Nanobody mutations against the DOMON domain of Y73F4A.2

The target is the DOMON domain of the Caenorhabditis elegans protein Y73F4A.2.

Target sequence: SDFEVYWRFANNSINMQFMNTDIKNNEWTGVGFGDDKNNFVGVFFMVSNNQVTVRTGSTTQHGPPTFTQSGTNTASVSTQALNYFPEDKTMSAVVQIPIQFNGRSLQSCQKWRFVKSG

Starting nanobody, numbered sequentially along the chain: QWQLVESGGGLVQAGGSLRLSCTASGFTYIINSMGWYRQTAGNEREWVAFILKNGRTDYADSVKGRFTISRDNAKNTVYLQMNSLKPEDTAVYYCAARAFSLSDFEPLRLYWGQGTPVTVSS

The predicted pose of the binder on its target:
Amino acid sequence: SDFEVYWRFANNSINMQFMNTDIKNNEWTGVGFGDDKNNFVGVFFMVSNNQVTVRTGSTTQHGPPTFTQSGTNTASVSTQALNYFPEDKTMSAVVQIPIQFNGRSLQSCQKWRFVKSG
Amino acid sequence: QWQLVESGGGLVQAGGSLRLSCTASGFTYIINSMGWYRQTAGNEREWVAFILKNGRTDYADSVKGRFTISRDNAKNTVYLQMNSLKPEDTAVYYCAARAFSLSDFEPLRLYWGQGTPVTVSS
């Protein structure tokens, strides 16, 4: 799998090392939460110019997730150690995602969705 | 503390072969990839090859077709089979591991062995 993810609950957050090992510049990857494929929220990592940036977002439609600019992408998520390794197309991020995230409780039975642009 | 231990370097004639090995020991870290860099005097370290945890490999153009990286997942050991060696392959070869600590979710970083010298004579 292109996803290599390690996580635990701590201090009202999910602490996560997120890695994607097959991502190119001008692509995105991330993790979403929700049981409905048409209604989930997530944290997304954009790779551009060998740099990783973070956004949060949600979707209410069938098909690929739509990123929104309506929320601040760092207001509800703490991120650090954003790295891109171009030789082997690997990005990594250390993130803290609050368990009360974009109107959802991530402690409840929420399906996790690991996603990547095609 | 954990460490990377290289072996297999030495002196070899041009056209010959060497096999380097590197073992990661003392594990409190998750290793995402292992690989090799090399360095000549007065120059920065040059990437040679990587192998990812999922088995995918990649090589610098200067060694493609001559060098093969492989891994024993059970031993956290990586090998570099170097064939058709040329004098320009002369360098100190460094094992590298890309890893992080589970206990603190520290950044994914590249960690280095001590290096093993390889000399290819004409």

Every structure here is predicted, and every binding outcome is computed from those structures rather than measured.

1. For L52R/K53R, the model predicts weaker binding than for the starting nanobody, our working design. In the binder's CDR2, R52 trades leucine's packing against target D88 for a salt bridge and adds a hydrogen bond to target T90. However, R53 gives up lysine's salt bridge to target E4, and binder R56 and R98 lose hydrogen bonds around R52's site. The new arginine may be displacing its own neighbours.

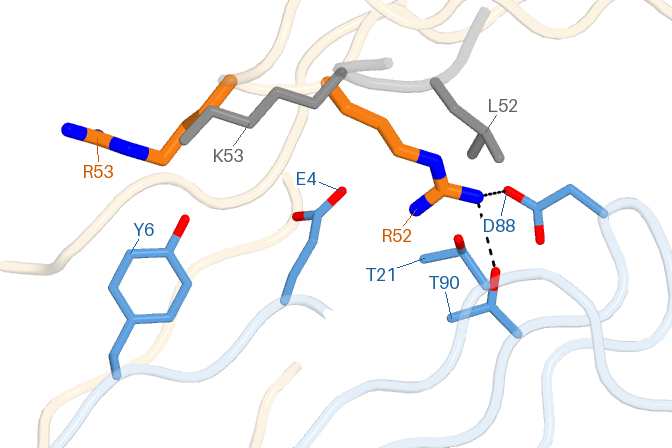
L52R/K53R near target E4, Y6, T21, D88 and T90, with old side chains gray, new ones orange and target residues blue. These views use one predicted model apiece and draw its polar contacts as dashes; some don't hold up in repeat predictions, and the text doesn't count them.

2. If we apply L52R/D58N, predicted binding goes down. R52 forms a salt bridge with target D88 and hydrogen bonds around it, while N58 reaches D88 where aspartate had no steady contact. Elsewhere, binder I30 and K53 lose contacts with target Y6, and binder N32 leaves target M19. Those losses may outweigh the local gains.

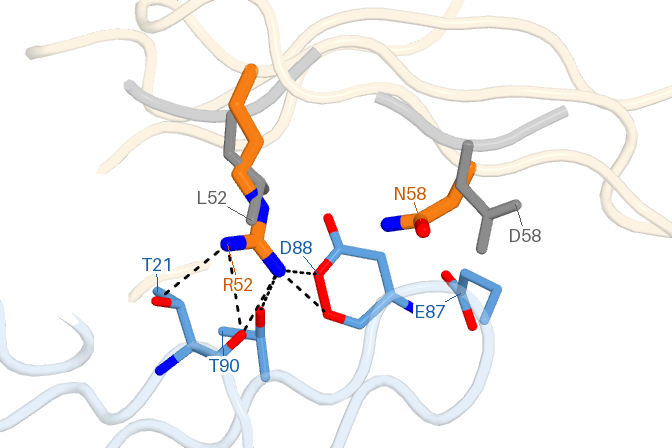
L52R/D58N beside target T21, E87, D88 and T90.

3. Here we model S103K/P107N, and it appears to impair binding. In CDR3, K103 keeps serine's backbone hydrogen bond to target R8. N107 rests against target A81, as proline does, and adds a hydrogen bond to target N83. The cost may lie farther away, where binder R98 lets go of target T90 and binder W47 leaves target E87.

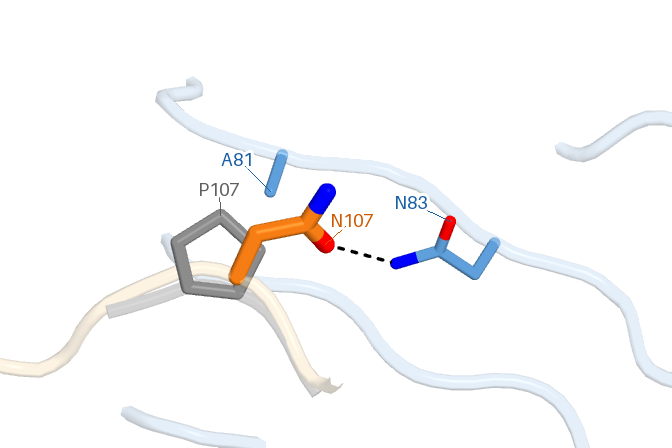
P107N beside target A81 and N83.

4. The prediction for N32H/L52R/K53R is impaired binding. In CDR1, H32 preserves asparagine's contacts with target E4 and M19, and R53 retains the salt bridge to E4. R52 gains hydrogen bonds to target T90 and the D88 backbone, but binder R98 and R56 lose theirs to the same partners. Again, arginines may be competing for one patch in this setting.

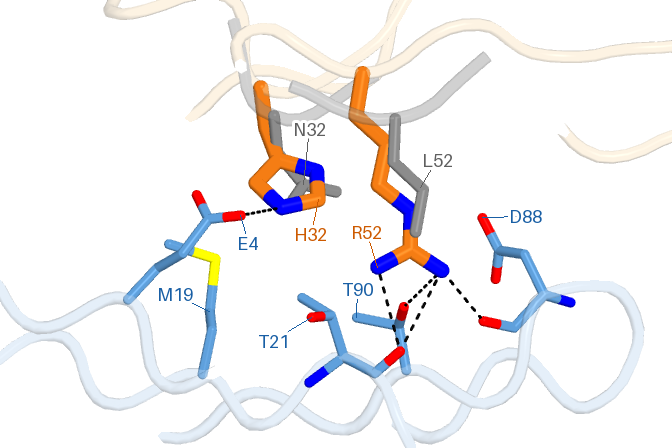
L52R/N32H among target E4, M19, T21, D88 and T90.

5. If we introduce R56H/F100T, binding is expected to fall sharply. In the working design, R56 hydrogen-bonds to the target backbone at T21 and D88, while F100 lies across target Y6, Q17 and M19. The variant cannot be placed reliably, so its contacts are unknown. Histidine has less reach than arginine and threonine much less surface than phenylalanine, and either could matter.

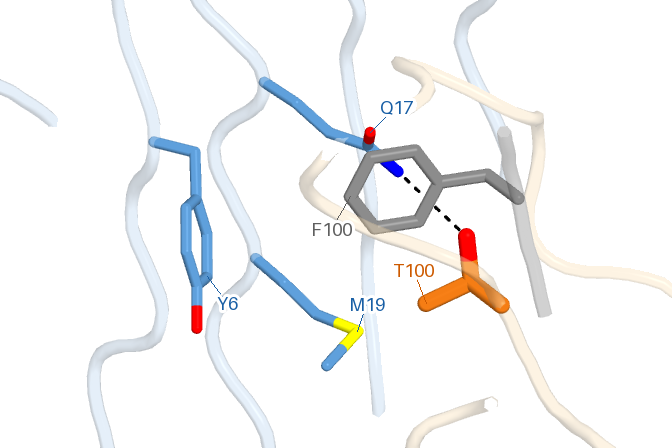
F100T with target Y6, Q17 and M19.

6. The variant modelled here is L102S/F105Y/P107F, and it appears to impair binding severely. Beforehand, L102 touches target Y6, P107 touches target A81, and F105 nestles among the target's strand residues Y6, W7, R8, N15 and M16. Afterwards, there is no trustworthy arrangement to inspect. Lost leucine packing, a hydroxyl in a snug site and extra bulk at 107 are all plausible causes.

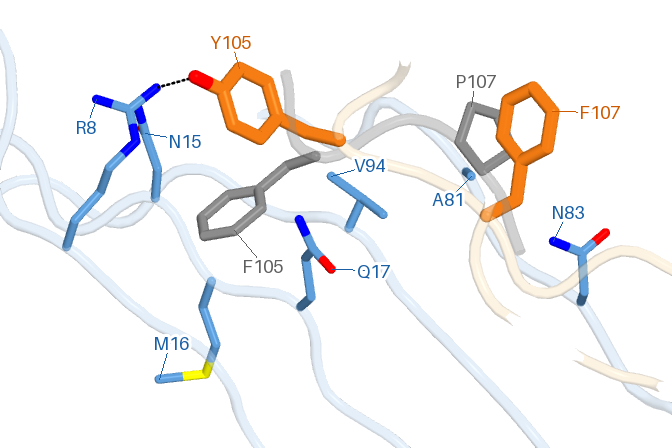
F105Y/P107F with target R8, N15, M16, Q17, A81, N83 and V94.

7. For N32H/K53R/P107G, the model predicts improved binding, and this becomes the working design. G107 exchanges proline's contact with target A81 for a backbone hydrogen bond to target Q17. Glycine has the backbone NH that proline lacks, and its small size may let CDR3 settle closer to the strand. Binder position 32 moves from target E4 and M19 to T21 and T90, while R53 keeps only the salt bridge to E4. Binder S33 gains a hydrogen bond to target D88, and binder Y37 and R98 engage target E87. Variant 4 also carries N32H/K53R, which points toward glycine, but its L52R prevents a clean comparison.

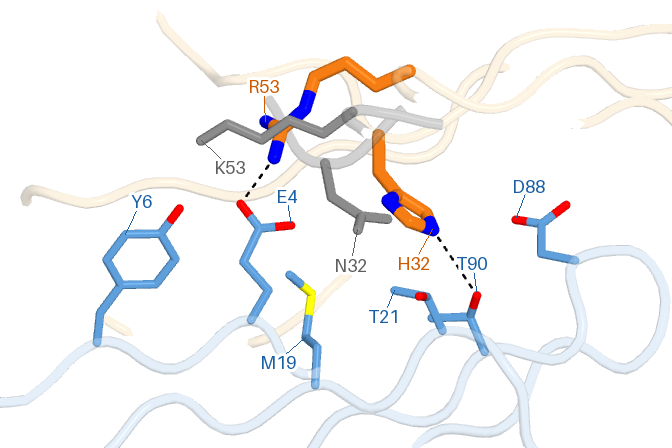
N32H/K53R among target E4, Y6, M19, T21, D88 and T90.

8. If T57I/G107P is applied to this new working design, predicted binding drops steeply. Binder position 57 makes no lasting target contact as either residue. Proline returns to target A81 and forfeits glycine's bond to Q17, while binder S101 and L102 lose backbone hydrogen bonds to target Q17 and R8. Proline seems to disturb the whole loop, although an indirect effect of I57 remains possible.

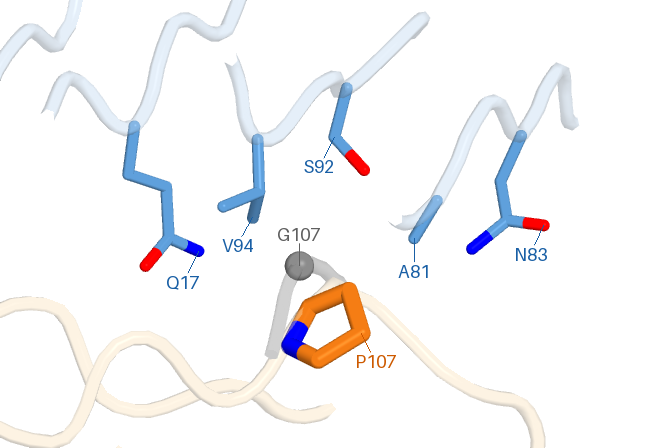
G107P with target Q17, A81, N83, S92 and V94.

9. We model F105N/G107F, and it appears to weaken binding greatly. F105's broad site in the working design also includes target Q17 and V94, and a small, polar asparagine is unlikely to fill it. Meanwhile, a ring at 107 could obstruct the backbone's approach to Q17. Both are inferences, since the variant's placement is uncertain.

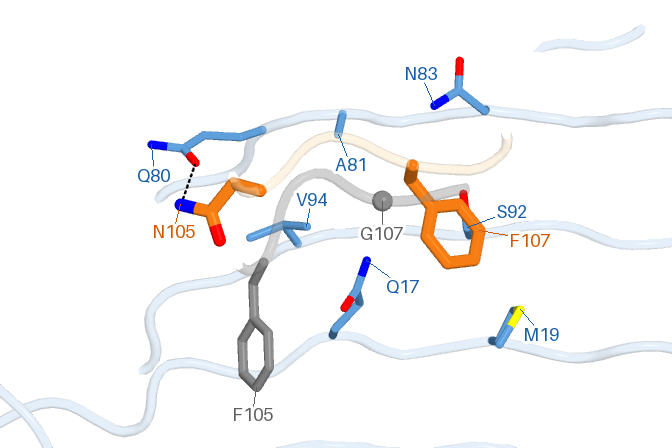
F105N/G107F with target Q17, M19, Q80, A81, N83, S92 and V94.

10. The computed result for R98F/F105V is much weaker binding. In the working design, CDR3's R98 lies against target F85 and forms salt bridges with E87 and D88 on a target helix. Phenylalanine cannot supply that charge, and valine offers far less packing surface than F105. The model finds no dependable bound arrangement, and we cannot divide the blame.

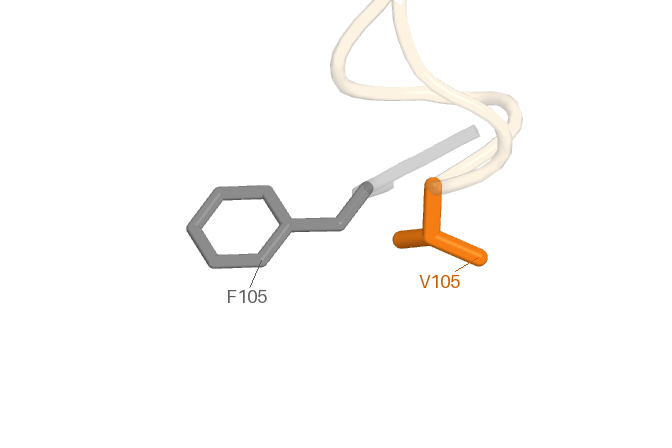
F105V, with the previous binder laid onto the new pose.

11. If we make R98G/F100H, modelled binding goes far down. G98 has no stable target contact, so the salt bridges to E87 and D88 and the packing against F85 disappear. H100 still meets target Y6 but trades M19 for Q17. Removing the charge opposite an acidic patch is probably costly, and the more polar ring may suit methionine less well.

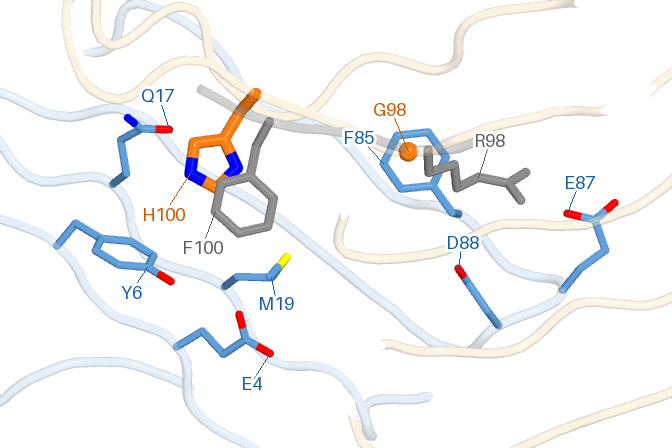
F100H/R98G with target E4, Y6, Q17, M19, F85, E87 and D88.

12. Modelled on the current working design, L52R/D58N appears to enhance binding slightly, and we carry it forward. Where leucine only leans on target D88, R52 forms a salt bridge and hydrogen-bonds to the T21 and D88 backbones. N58 replaces a glancing contact with target K89 by a hydrogen bond to the E87 backbone. The same pair is unfavourable in variant 2, so its value depends on context. Perhaps the interface, rearranged by N32H/K53R/P107G, now accommodates it at less cost.

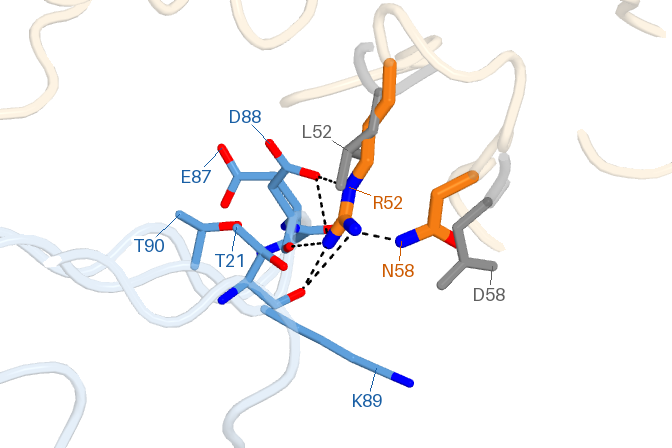
L52R/D58N beside target T21, E87, D88, K89 and T90.

13. For H32N/S103R, the model predicts essentially unaltered binding, so the working design stays. N32 only grazes the target, giving up histidine's hydrogen bonds to D88 and T90. R103 makes a backbone hydrogen bond to target R8, which serine only brushes. Either histidine contributes little here, or the two mutations offset each other.

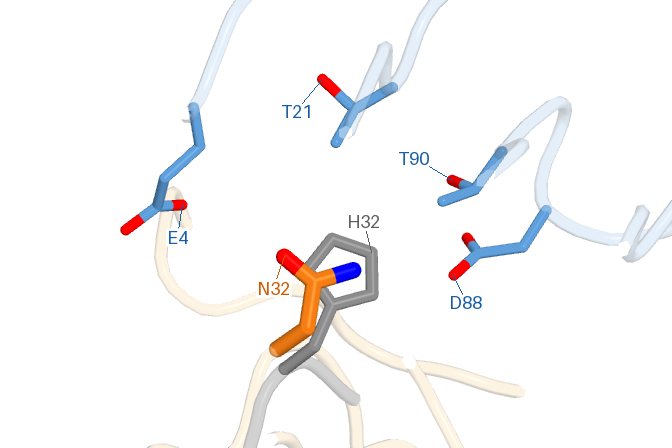
H32N with target E4, T21, D88 and T90.

14. If S33K/G107F is applied, binding is predicted to fall a long way. In the working design, S33 hydrogen-bonds to target D88 and the G107 backbone to target Q17. Lysine might seem a natural partner for aspartate, but both mutations put large side chains where small ones fit. Crowding is a reasonable guess, though the complex is too uncertain to show it.

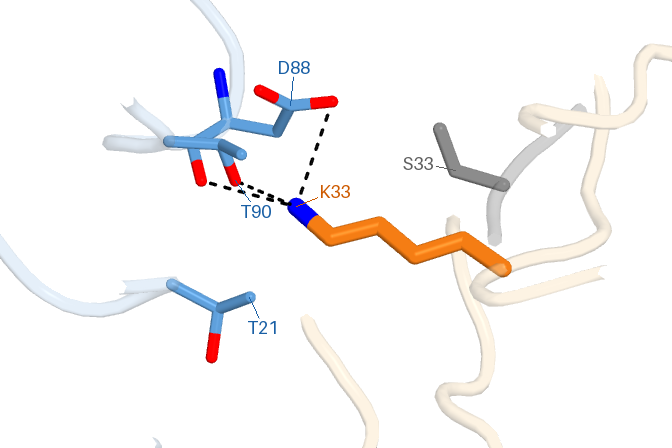
S33K with target T21, D88 and T90.

15. Here the modelled variant is L102I/D104E/R109K, and it appears to leave binding about the same, so we do not keep it. I102 preserves leucine's packing against target Y6 and its backbone bond to R8. E104 just skims target Q17, and neither residue at binder position 109 holds a target contact. Binder H32 and R52 exchange some contacts with no evident net benefit.

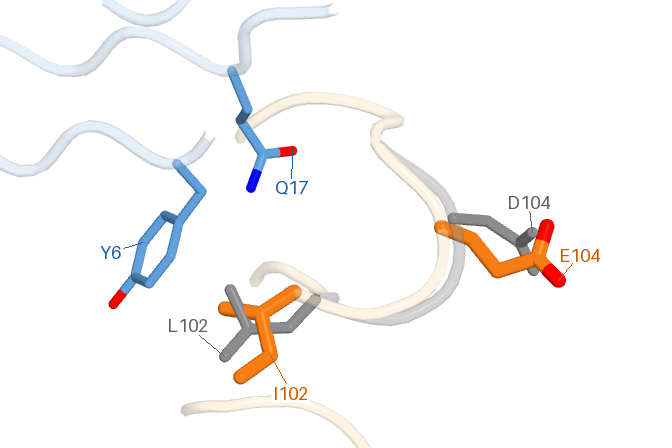
L102I/D104E with target Y6 and Q17.

16. The prediction for L102I/D104S/G107P is greatly impaired binding. I102 still touches target Y6 but loses the backbone bond to R8, and binder position 104 remains without a steady partner. Proline again settles against target A81, while the backbone bonds from binder positions 101 and 107 to target Q17 vanish. This repeats variant 8 with different companion mutations, making proline the likeliest cause.

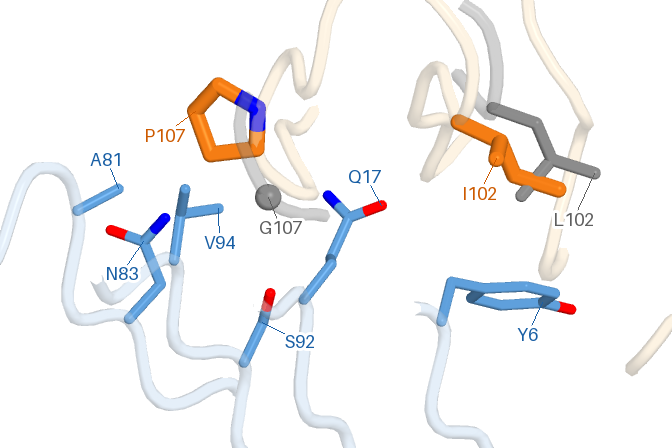
G107P/L102I with target Y6, Q17, A81, N83, S92 and V94.

17. If we apply just L102I/D104E, predicted binding goes up slightly, and we keep both mutations. I102 contacts target Y6 and R8 as leucine does, and E104, like aspartate, has no lasting target partner. The contacts do not explain the gain. Variant 15 differs only by R109K, suggesting a small preference for arginine at binder position 109.

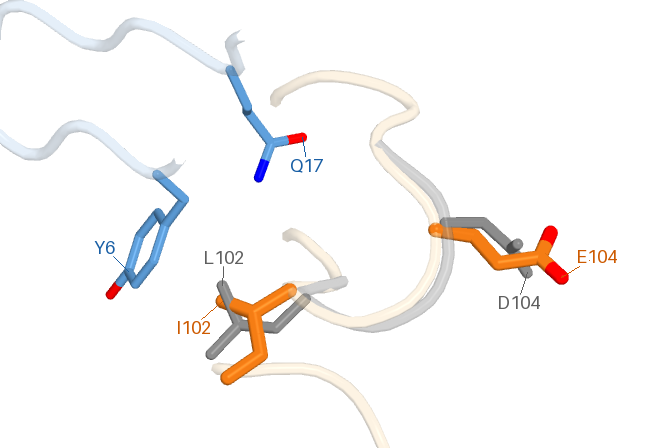
L102I/D104E with target Y6 and Q17.

The best design overall carries N32H/L52R/K53R/D58N/L102I/D104E/P107G. It is predicted to bind far better than the starting nanobody, and its interface is modelled with confidence.

Final sequence: QWQLVESGGGLVQAGGSLRLSCTASGFTYIIHSMGWYRQTAGNEREWVAFIRRNGRTNYADSVKGRFTISRDNAKNTVYLQMNSLKPEDTAVYYCAARAFSISEFEGLRLYWGQGTPVTVSS

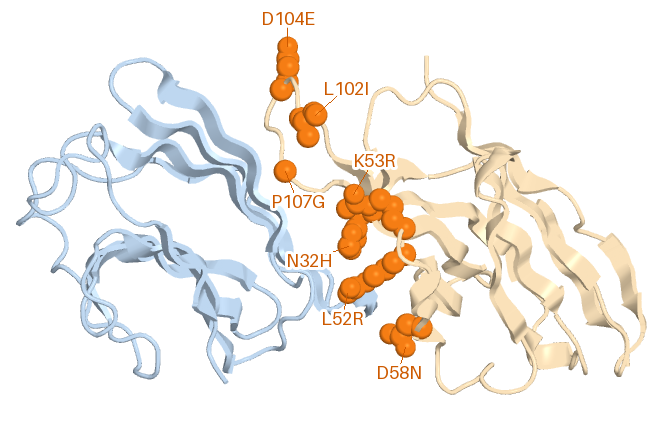
The whole final complex, with the target pale blue, the binder pale orange and side chains that differ from the start as orange spheres.

So what does this target want from a binder? Along its strands, the predictions favor a CDR3 that combines hydrophobic packing with backbone hydrogen bonds. Binder F105 occupies the broad site around target W7, M16 and V94, F100 covers target Y6 and M19, and L108 meets target M19 and F85. Either leucine or isoleucine serves at binder position 102. Glycine is favored at 107, apparently because it lets the loop's backbone engage target Q17.

Around the target's acidic E87 and D88, the predictions favor positive charge and hydrogen-bond donors. Binder R98 pairs with both, supported by S33 and the framework residue Y37. Binder R52 and N58 together add a little, but only in the design that already carries N32H/K53R/P107G, and the case for H32 itself is uncertain. A basic residue at binder position 53 pairs with target E4.

The predictions argue against proline or a bulky ring at binder position 107, replacing the phenylalanines at 100 and 105, removing the charge at 98, and putting lysine at 33. Each of those mutations comes with others, so the individual warnings are inferences. Overall, the models favor keeping CDR3's aromatic rings and backbone against the target's strands, and adding polar contacts where they do not displace existing ones.